# Editing an antibody Fv against Echinococcus SS18

Target, the synovial sarcoma associated SS18 protein of Echinococcus (possibly a single domain): MSWIIGTGEPPNKFTIGRIMDENDLLLDVINNKLAAGNFVDAASYQMVLQRNLVYLLGLSAQSKSPR

Starting antibody Fv: VH: QVQLQETGGGLVQPGGSMKISCVTSGFDFELYSMSWVRQSPGKGLEWVAEIQDKLDGYTTYYAPSVKGRFTVSRDDSQNMVYLQMNNLRAEDTGIYYCAQVKFFSSSMKYWGQGTTVTVSS VL: DIVLTQTPLTLPVSPGQRATISCRASQSLFKRLYNLLNWYQQKPGQPPKLLVHAGLGLASGVPARFSGSGSGTDFTLTIHPVEPEDFATYYCQQSLEYPWTFGGGTKLEIK

Structure prediction before any mutation:
Amino acid sequence: MSWIIGTGEPPNKFTIGRIMDENDLLLDVINNKLAAGNFVDAASYQMVLQRNLVYLLGLSAQSKSPR
Amino acid sequence: QVQLQETGGGLVQPGGSMKISCVTSGFDFELYSMSWVRQSPGKGLEWVAEIQDKLDGYTTYYAPSVKGRFTVSRDDSQNMVYLQMNNLRAEDTGIYYCAQVKFFSSSMKYWGQGTTVTVSS
Amino acid sequence: DIVLTQTPLTLPVSPGQRATISCRASQSLFKRLYNLLNWYQQKPGQPPKLLVHAGLGLASGVPARFSGSGSGTDFTLTIHPVEPEDFATYYCQQSLEYPWTFGGGTKLEIK
Repeated sequence: MSWIIGTGEPPNKFTIGRIMDENDLLLDVINNKLAAGNFVDAASYQMVLQRNLVYLLGLSAQSKSPR
Repeated sequence: QVQLQETGGGLVQPGGSMKISCVTSGFDFELYSMSWVRQSPGKGLEWVAEIQDKLDGYTTYYAPSVKGRFTVSRDDSQNMVYLQMNNLRAEDTGIYYCAQVKFFSSSMKYWGQGTTVTVSS
Repeated sequence: DIVLTQTPLTLPVSPGQRATISCRASQSLFKRLYNLLNWYQQKPGQPPKLLVHAGLGLASGVPARFSGSGSGTDFTLTIHPVEPEDFATYYCQQSLEYPWTFGGGTKLEIK
């Protein structure tokens, strides 16, 4: 799990920036796992990436809702 | 494009003081921790000091070799990080790099070209 | 403090061959999901360049001939095939706990 989501930290540009740093790292690790044929391991990292992306998309949708 | 540039190096006598600076552009400086790393022929790369971002309270950390003598600081409005070096020793001689520290891995993705500090009688 | 031991100190290879550089940590670098070990390349007169983060992740823009492997205390940087531009010094760095520490370096030389 991402260490940012679930910490109780309020969403702000700092916490969003940290989630983005994790996503970059996750993509690079996933690519390594896929290239090595470690598909089960890659899926575990992909689940964390998916949670982060859903969280970020949820924030973006909330900021646009009052329109 | 991300750029980091160190300045302020030069020659200083043992026991002297010097302040070096790093100006940055091309990224949101206030979101990132910044580190100083030095390099001498005898030691390779040596991490020196780090200052964390505002969310982590601008907390500072130092290598044991410099703790008590060096002070790292930052000015987010100017996109600058500083290293005040006091009571300098010959073993402090080297090239000093500033680097942007990525969160989680604490890898140093972007580096300056370095500024040379020479501590000699 | 965490000690990183790199071997070999000097690695002569011919272009086209495989180079393998080892980094051994004095304690496990695994925390939560990541091995907190990074790899850098440095050429004379230049700052270090990040190649691999979290033991495995190839950084953006780094050629696919570079790969990181290992876990816990034992990590490997592999270059295959070695190209002429790869002759440089390689450093590992741990980010498990302050102070951050580097390995002593491995100089990749043309054979």

The site was mostly helical. Heavy-chain loops met a charged stretch containing target K13, R18, D21 and E22, along with the aromatic W3 and F14. The light chain covered target L25, L26, Y45 and V48 and reached D28 and N32. Numbering runs sequentially along each chain.

All structures and binding outcomes here came from computer prediction, and none was measured. Each step edited the running best, at first the starting Fv.

1. Heavy-chain L55Y changed a CDR-H2 leucine that lay against target F14 and R18. Taken alone, the variant was predicted to bind about as tightly as the running best. Tyrosine hydrogen-bonded to target E9 and also touched T15, while heavy-chain E30 left target F14. The added reach brought no clear benefit, and the edit was set aside.

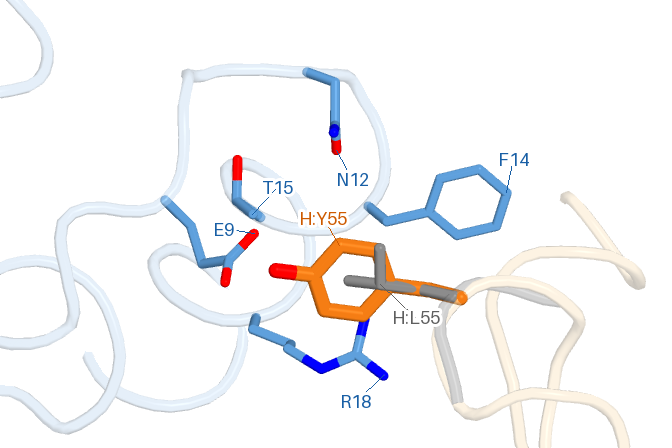
Heavy-chain L55Y near target E9, F14 and R18, with the old side chain gray, the new one orange and target residues blue. In every panel, a dashed line is a polar contact in that particular model; the text follows the consensus of the predictions, so the two can differ.

2. Heavy-chain L55Y returned with heavy-chain K102R, at a CDR-H3 lysine salt-bridged to target D21. Predicted binding improved. Tyrosine again reached target E9, and arginine both bridged and pressed against D21, although heavy-chain Y32 lost its hydrogen bond there. Since L55Y alone was neutral, arginine apparently made the difference, perhaps because its broad guanidinium group suits a carboxylate. Both edits entered the running best.

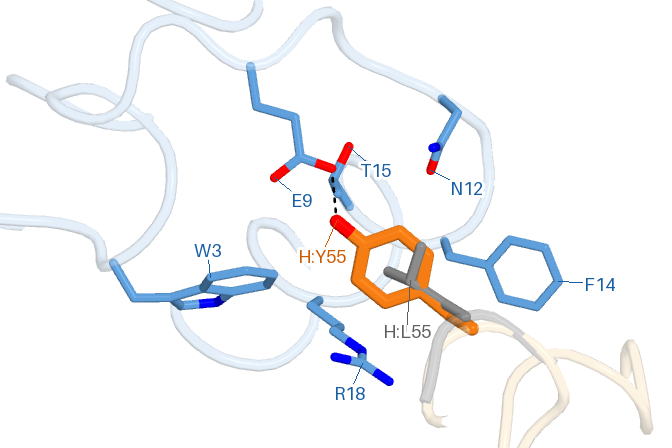
Heavy-chain L55Y with target E9, F14, T15 and R18.

3. Heavy-chain D56Y replaced a CDR-H2 aspartate that formed a salt bridge with target R18. The modelled grip loosened. Tyrosine rested on the arginine but could not pair with its charge, the likely cost. The edit was dropped.

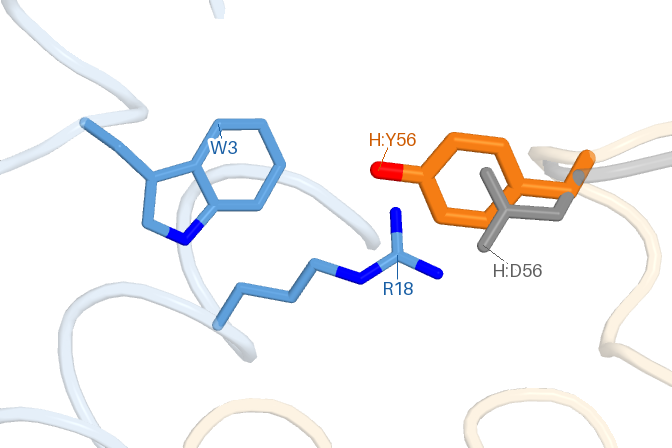
Heavy-chain D56Y beside target W3 and R18.

4. Heavy-chain L31Q altered a CDR-H1 leucine nestled against target K13 and F14. With this edit, affinity was expected to fall. Glutamine hydrogen-bonded to the backbone of target F14 but left K13. A polar amide was probably a poorer match for the ring and the lysine's hydrocarbon stem, and leucine stayed.

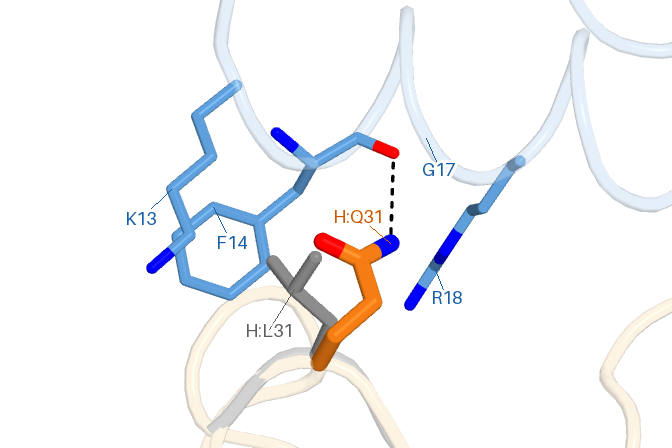
Heavy-chain L31Q among target K13, F14, G17 and R18.

5. Heavy-chain L31W, at the same leucine, came with light-chain L56H, in CDR-L2, where a backbone hydrogen bond reached target N32. The variant was predicted to bind far less tightly. Tryptophan shifted from target K13 toward G17, and histidine bonded to target K33 instead of N32. Heavy-chain D28 and Y55 lost their bonds to target K13 and E9. The bulky indole may have displaced its neighbours, though either edit could have been responsible. Neither was kept.

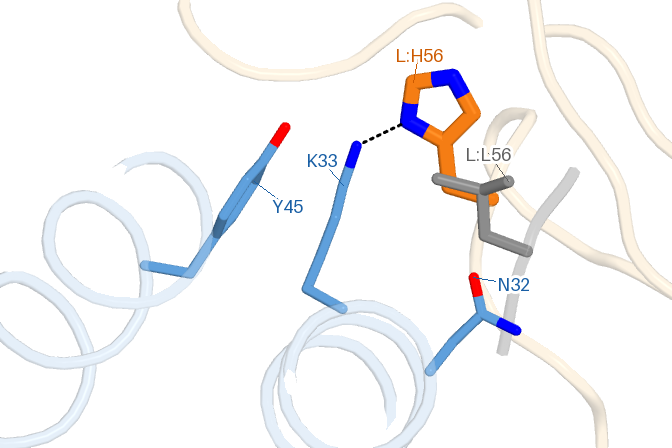
Light-chain L56H near target N32, K33 and Y45.

6. Heavy-chain D56N swapped the acidic partner of target R18 for an amide. Computed binding deteriorated. Asparagine only grazed target F14, and heavy-chain D53 also lost its salt bridge to R18. With both a bulky and a like-sized neutral replacement faring worse, the charge itself seemed to matter. Aspartate remained.

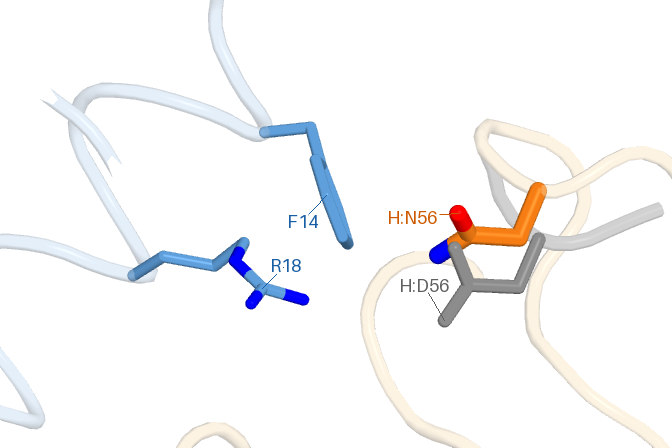
Heavy-chain D56N with target F14 and R18.

7. Heavy-chain R102G and F104Y were combined with light-chain L33R and L56V. The heavy-chain pair had engaged target W3, R18, D21 and E22; light-chain L33 had touched target Y45 and V48, and L56 had bonded to N32. The predicted grip loosened sharply. No reliable bound arrangement emerged, so contacts could not explain the result. Removing a salt bridge while putting charge on a hydrophobic patch was plausibly costly. All were discarded.

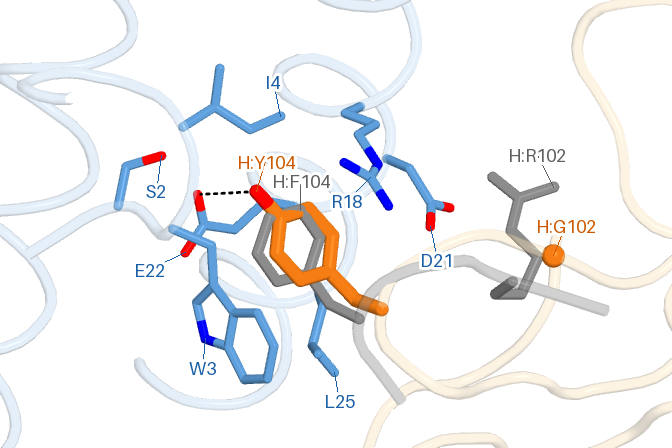
Heavy-chain F104Y and R102G near target W3, R18, D21 and E22.

8. Heavy-chain D56Q, R102Y, F103E and F104R changed the charged partners of target R18 and D21 and the CDR-H3 phenylalanines lying on target W3 and R18. Expected affinity fell steeply. The variant could not be placed on the target with confidence, leaving individual effects unknown. Losing charge pairs and aromatic surface together may have been too much, and the set was rejected.

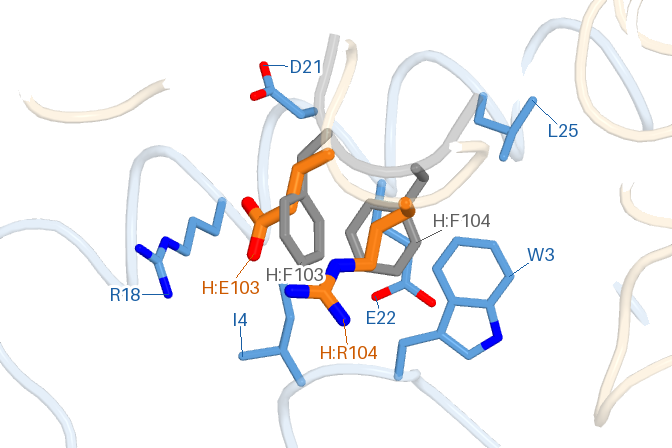
Heavy-chain F104R and F103E near target W3, R18, D21 and E22.

9. Heavy-chain D28A and L31Y edited a salt bridge to target K13 and the leucine against K13 and F14. This variant was predicted to bind much more weakly. Alanine made no lasting contact, and although tyrosine kept leucine's partners, heavy-chain Y55 lost target E9 and T15. That echoed step 5, suggesting that a large ring here disturbs the adjacent loop, though the missing charge may have contributed. Neither edit was retained.

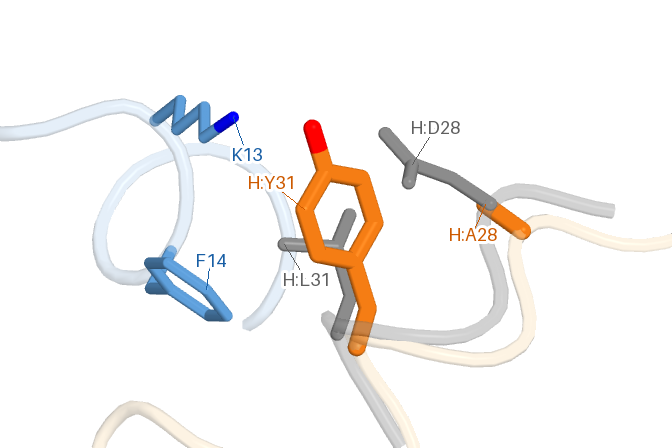
Heavy-chain L31Y and D28A beside target K13 and F14.

10. Light-chain L56V shortened the leucine whose backbone bonded to target N32. Modelled binding improved. That hydrogen bond gave way to side-chain packing against target V29 and N32, so the compact, branched valine probably fitted the helix surface more snugly. Its benefit had been hidden among the other edits of step 7. It joined the running best.

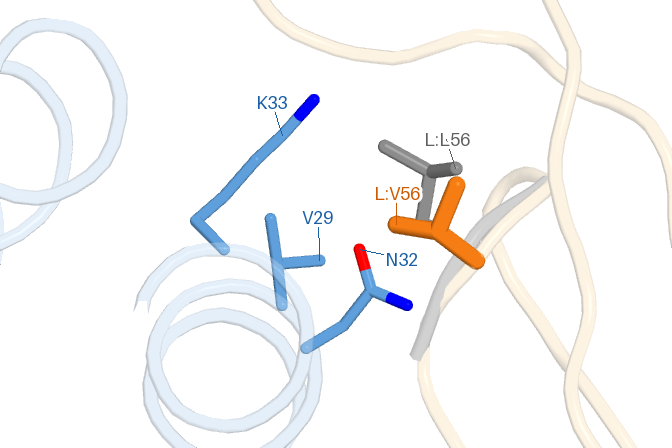
Light-chain L56V with target V29, N32 and K33.

11. Heavy-chain R102G and F104L replaced the arginine on target D21 and the ring on target W3, R18 and E22. The computed grip slackened. Glycine held nothing steadily, and leucine kept target W3 and E22 but missed R18. Heavy-chain Y32 regained target D21, apparently without making up for these losses. Both edits were dropped.

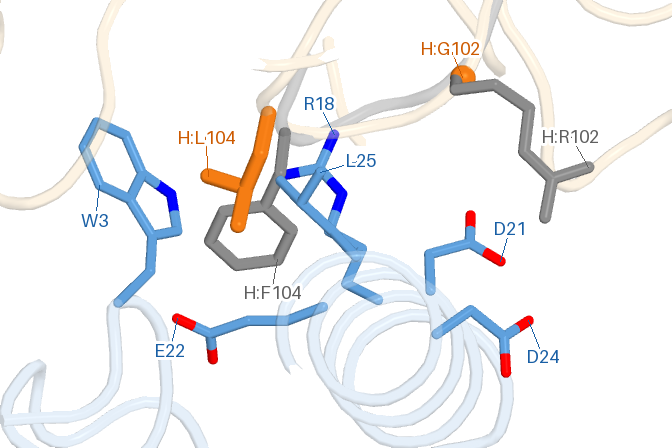
Heavy-chain F104L and R102G near target W3, R18, D21 and E22.

12. Heavy-chain L31I, at target K13 and F14, accompanied light-chain Y34W, A59S and S60A. Light-chain Y34, in CDR-L1, had hydrogen-bonded to target E22 and lain against L25, L26 and Y45; the other light-chain positions merely brushed target D28. Affinity was predicted to decline. Tryptophan gained target V29 but lost E22, while the other edited residues kept their contacts. The missing hydroxyl was a plausible but unproven cause, and the running best stood.

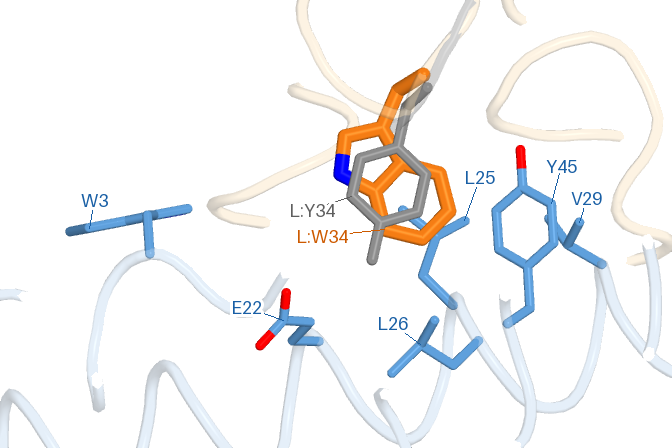
Light-chain Y34W among target E22, L25, L26, V29 and Y45.

13. Heavy-chain R102G, at the bridge to target D21, was paired with light-chain G57V, at a CDR-L2 glycine skimming target D28 and V29. The variant was expected to bind far less tightly. Its position on the target was too uncertain to read contacts from. Beyond the deleted charge, valine may have crowded the helix or strained the loop. Neither edit survived.

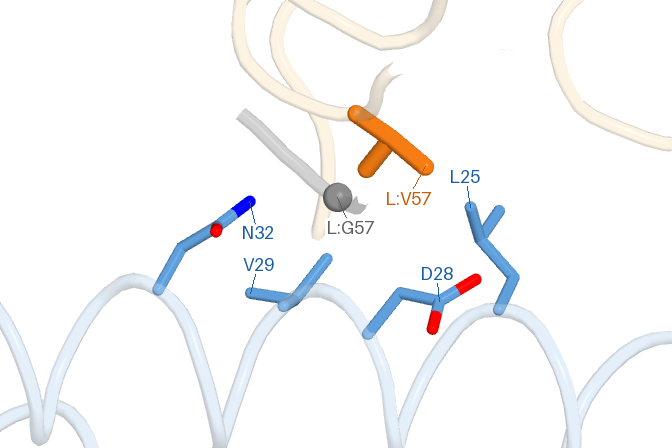
Light-chain G57V near target L25, D28, V29 and N32.

14. Heavy-chain K54E changed a CDR-H2 lysine resting on target F14, while heavy-chain V101T, S106R and M108L changed CDR-H3 residues without steady target contacts. Predicted binding strengthened. Glutamate hardly reached F14, and the others still made no stable contact. Heavy-chain Y32 recovered its bond to target D21 and heavy-chain D53 met target F14, while heavy-chain D28 lost target K13. These contacts did not clearly explain the gain, which may have come from loop shape or overall charge. All four edits were carried forward.

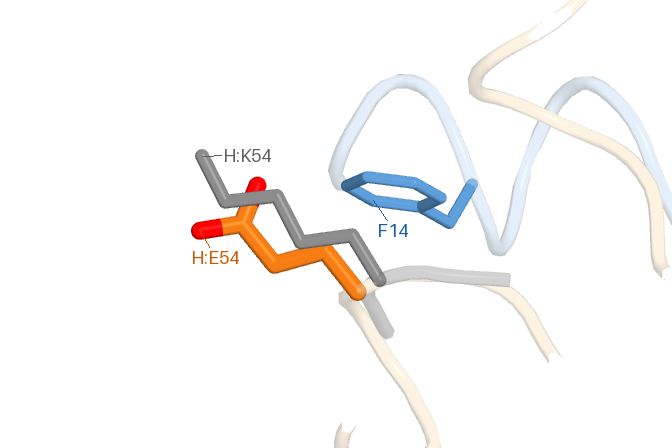
Heavy-chain K54E beside target F14.

15. Heavy-chain F103L replaced a ring lying against target W3 and R18. The modelled hold on the target weakened. Leucine kept R18 and picked up D21 but lost W3, and heavy-chain Y32 let go of target D21. Aromatic contact with the tryptophan was probably worth more than the new contacts, and phenylalanine stayed.

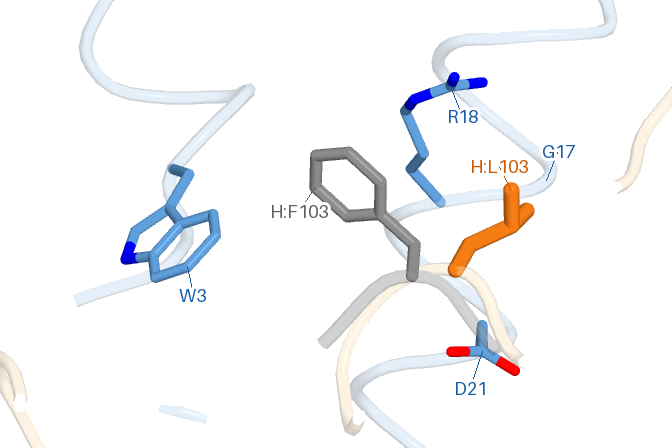
Heavy-chain F103L with target W3, G17, R18 and D21.

16. Heavy-chain T101P, at a residue without a steady contact, came with heavy-chain F104L, at the ring on target W3, R18 and E22. Expected affinity fell. Proline remained clear of the target, while leucine gained target L25 and a backbone bond to D21 but again missed R18. Heavy-chain Y32 lost target D21. The smaller side chain or a stiffened loop could have been responsible, and neither edit was adopted.

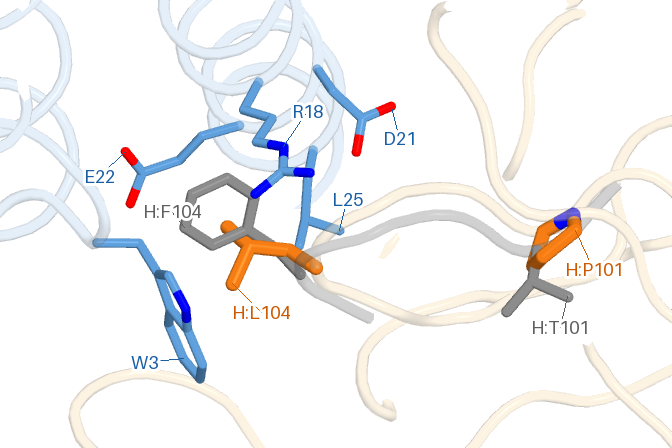
Heavy-chain F104L and T101P near target W3, R18, D21 and L25.

17. Heavy-chain F104Y, at the same ring, was paired with light-chain L58I, at the fringe of target D28. The variant was predicted to bind less tightly. Tyrosine kept target R18 and E22 and bonded through its backbone to D21, but lost W3; heavy-chain Y32 again lost target D21. Isoleucine remained peripheral, so the added hydroxyl seemed the likelier cause, though it was not tested alone. Both were discarded.

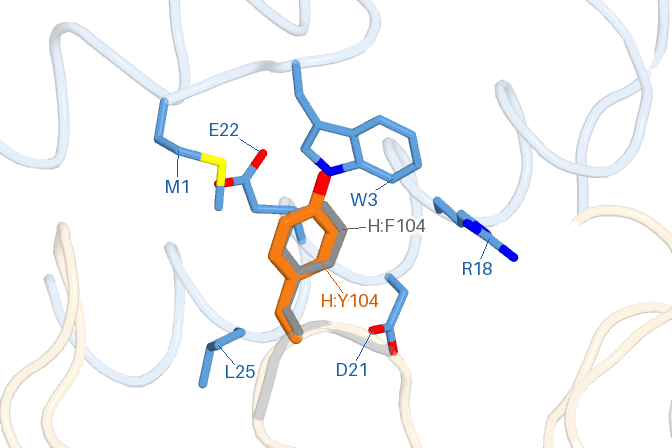
Heavy-chain F104Y among target W3, R18, D21 and E22.

The best design overall came from step 14 and was predicted to bind far better than the start, with a confidently modelled interface. It carried heavy-chain K54E, L55Y, V101T, K102R, S106R and M108L, and light-chain L56V.

Final Fv: VH: QVQLQETGGGLVQPGGSMKISCVTSGFDFELYSMSWVRQSPGKGLEWVAEIQDEYDGYTTYYAPSVKGRFTVSRDDSQNMVYLQMNNLRAEDTGIYYCAQTRFFSRSLKYWGQGTTVTVSS VL: DIVLTQTPLTLPVSPGQRATISCRASQSLFKRLYNLLNWYQQKPGQPPKLLVHAGVGLASGVPARFSGSGSGTDFTLTIHPVEPEDFATYYCQQSLEYPWTFGGGTKLEIK

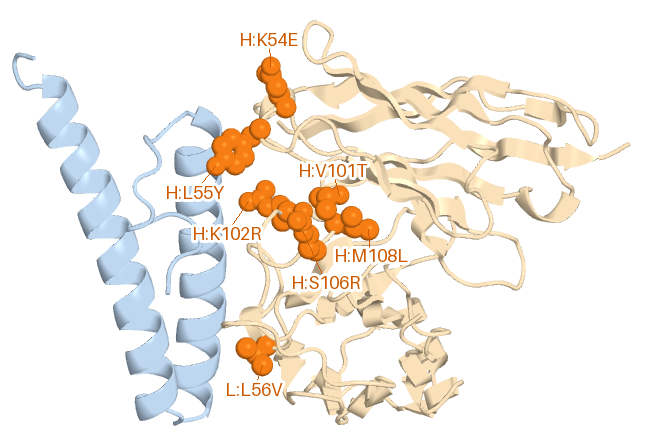
The final complex, with the target pale blue, the binder pale orange and side chains that differ from the start as orange spheres.

## What this target wants from a binder

The predictions favored opposite charges at the centre of the site: heavy-chain D56, alongside D53, for target R18, and arginine at heavy-chain 102 for target D21. Around them, they favored heavy-chain F103 against target W3 and R18, and leucine at heavy-chain 31 on target K13 and F14. Heavy-chain Y55 extended the interface to target E9 but brought no clear gain alone.

On the light chain, the predictions favored a small hydrophobic valine at position 56, against target V29 and N32. With less certainty, because these residues were only edited in combination, they supported keeping heavy-chain F104 on target W3, R18 and E22, light-chain Y34 on target E22, L25, L26 and Y45, and light-chain L33 on target Y45 and V48.

They disfavored neutralizing heavy-chain 56 or 102, replacing the CDR-H3 phenylalanines, and putting polar or bulky side chains at heavy-chain 31. A new hydrogen bond did not by itself signal better predicted binding, whereas a set of edits with almost no direct target contact did improve it.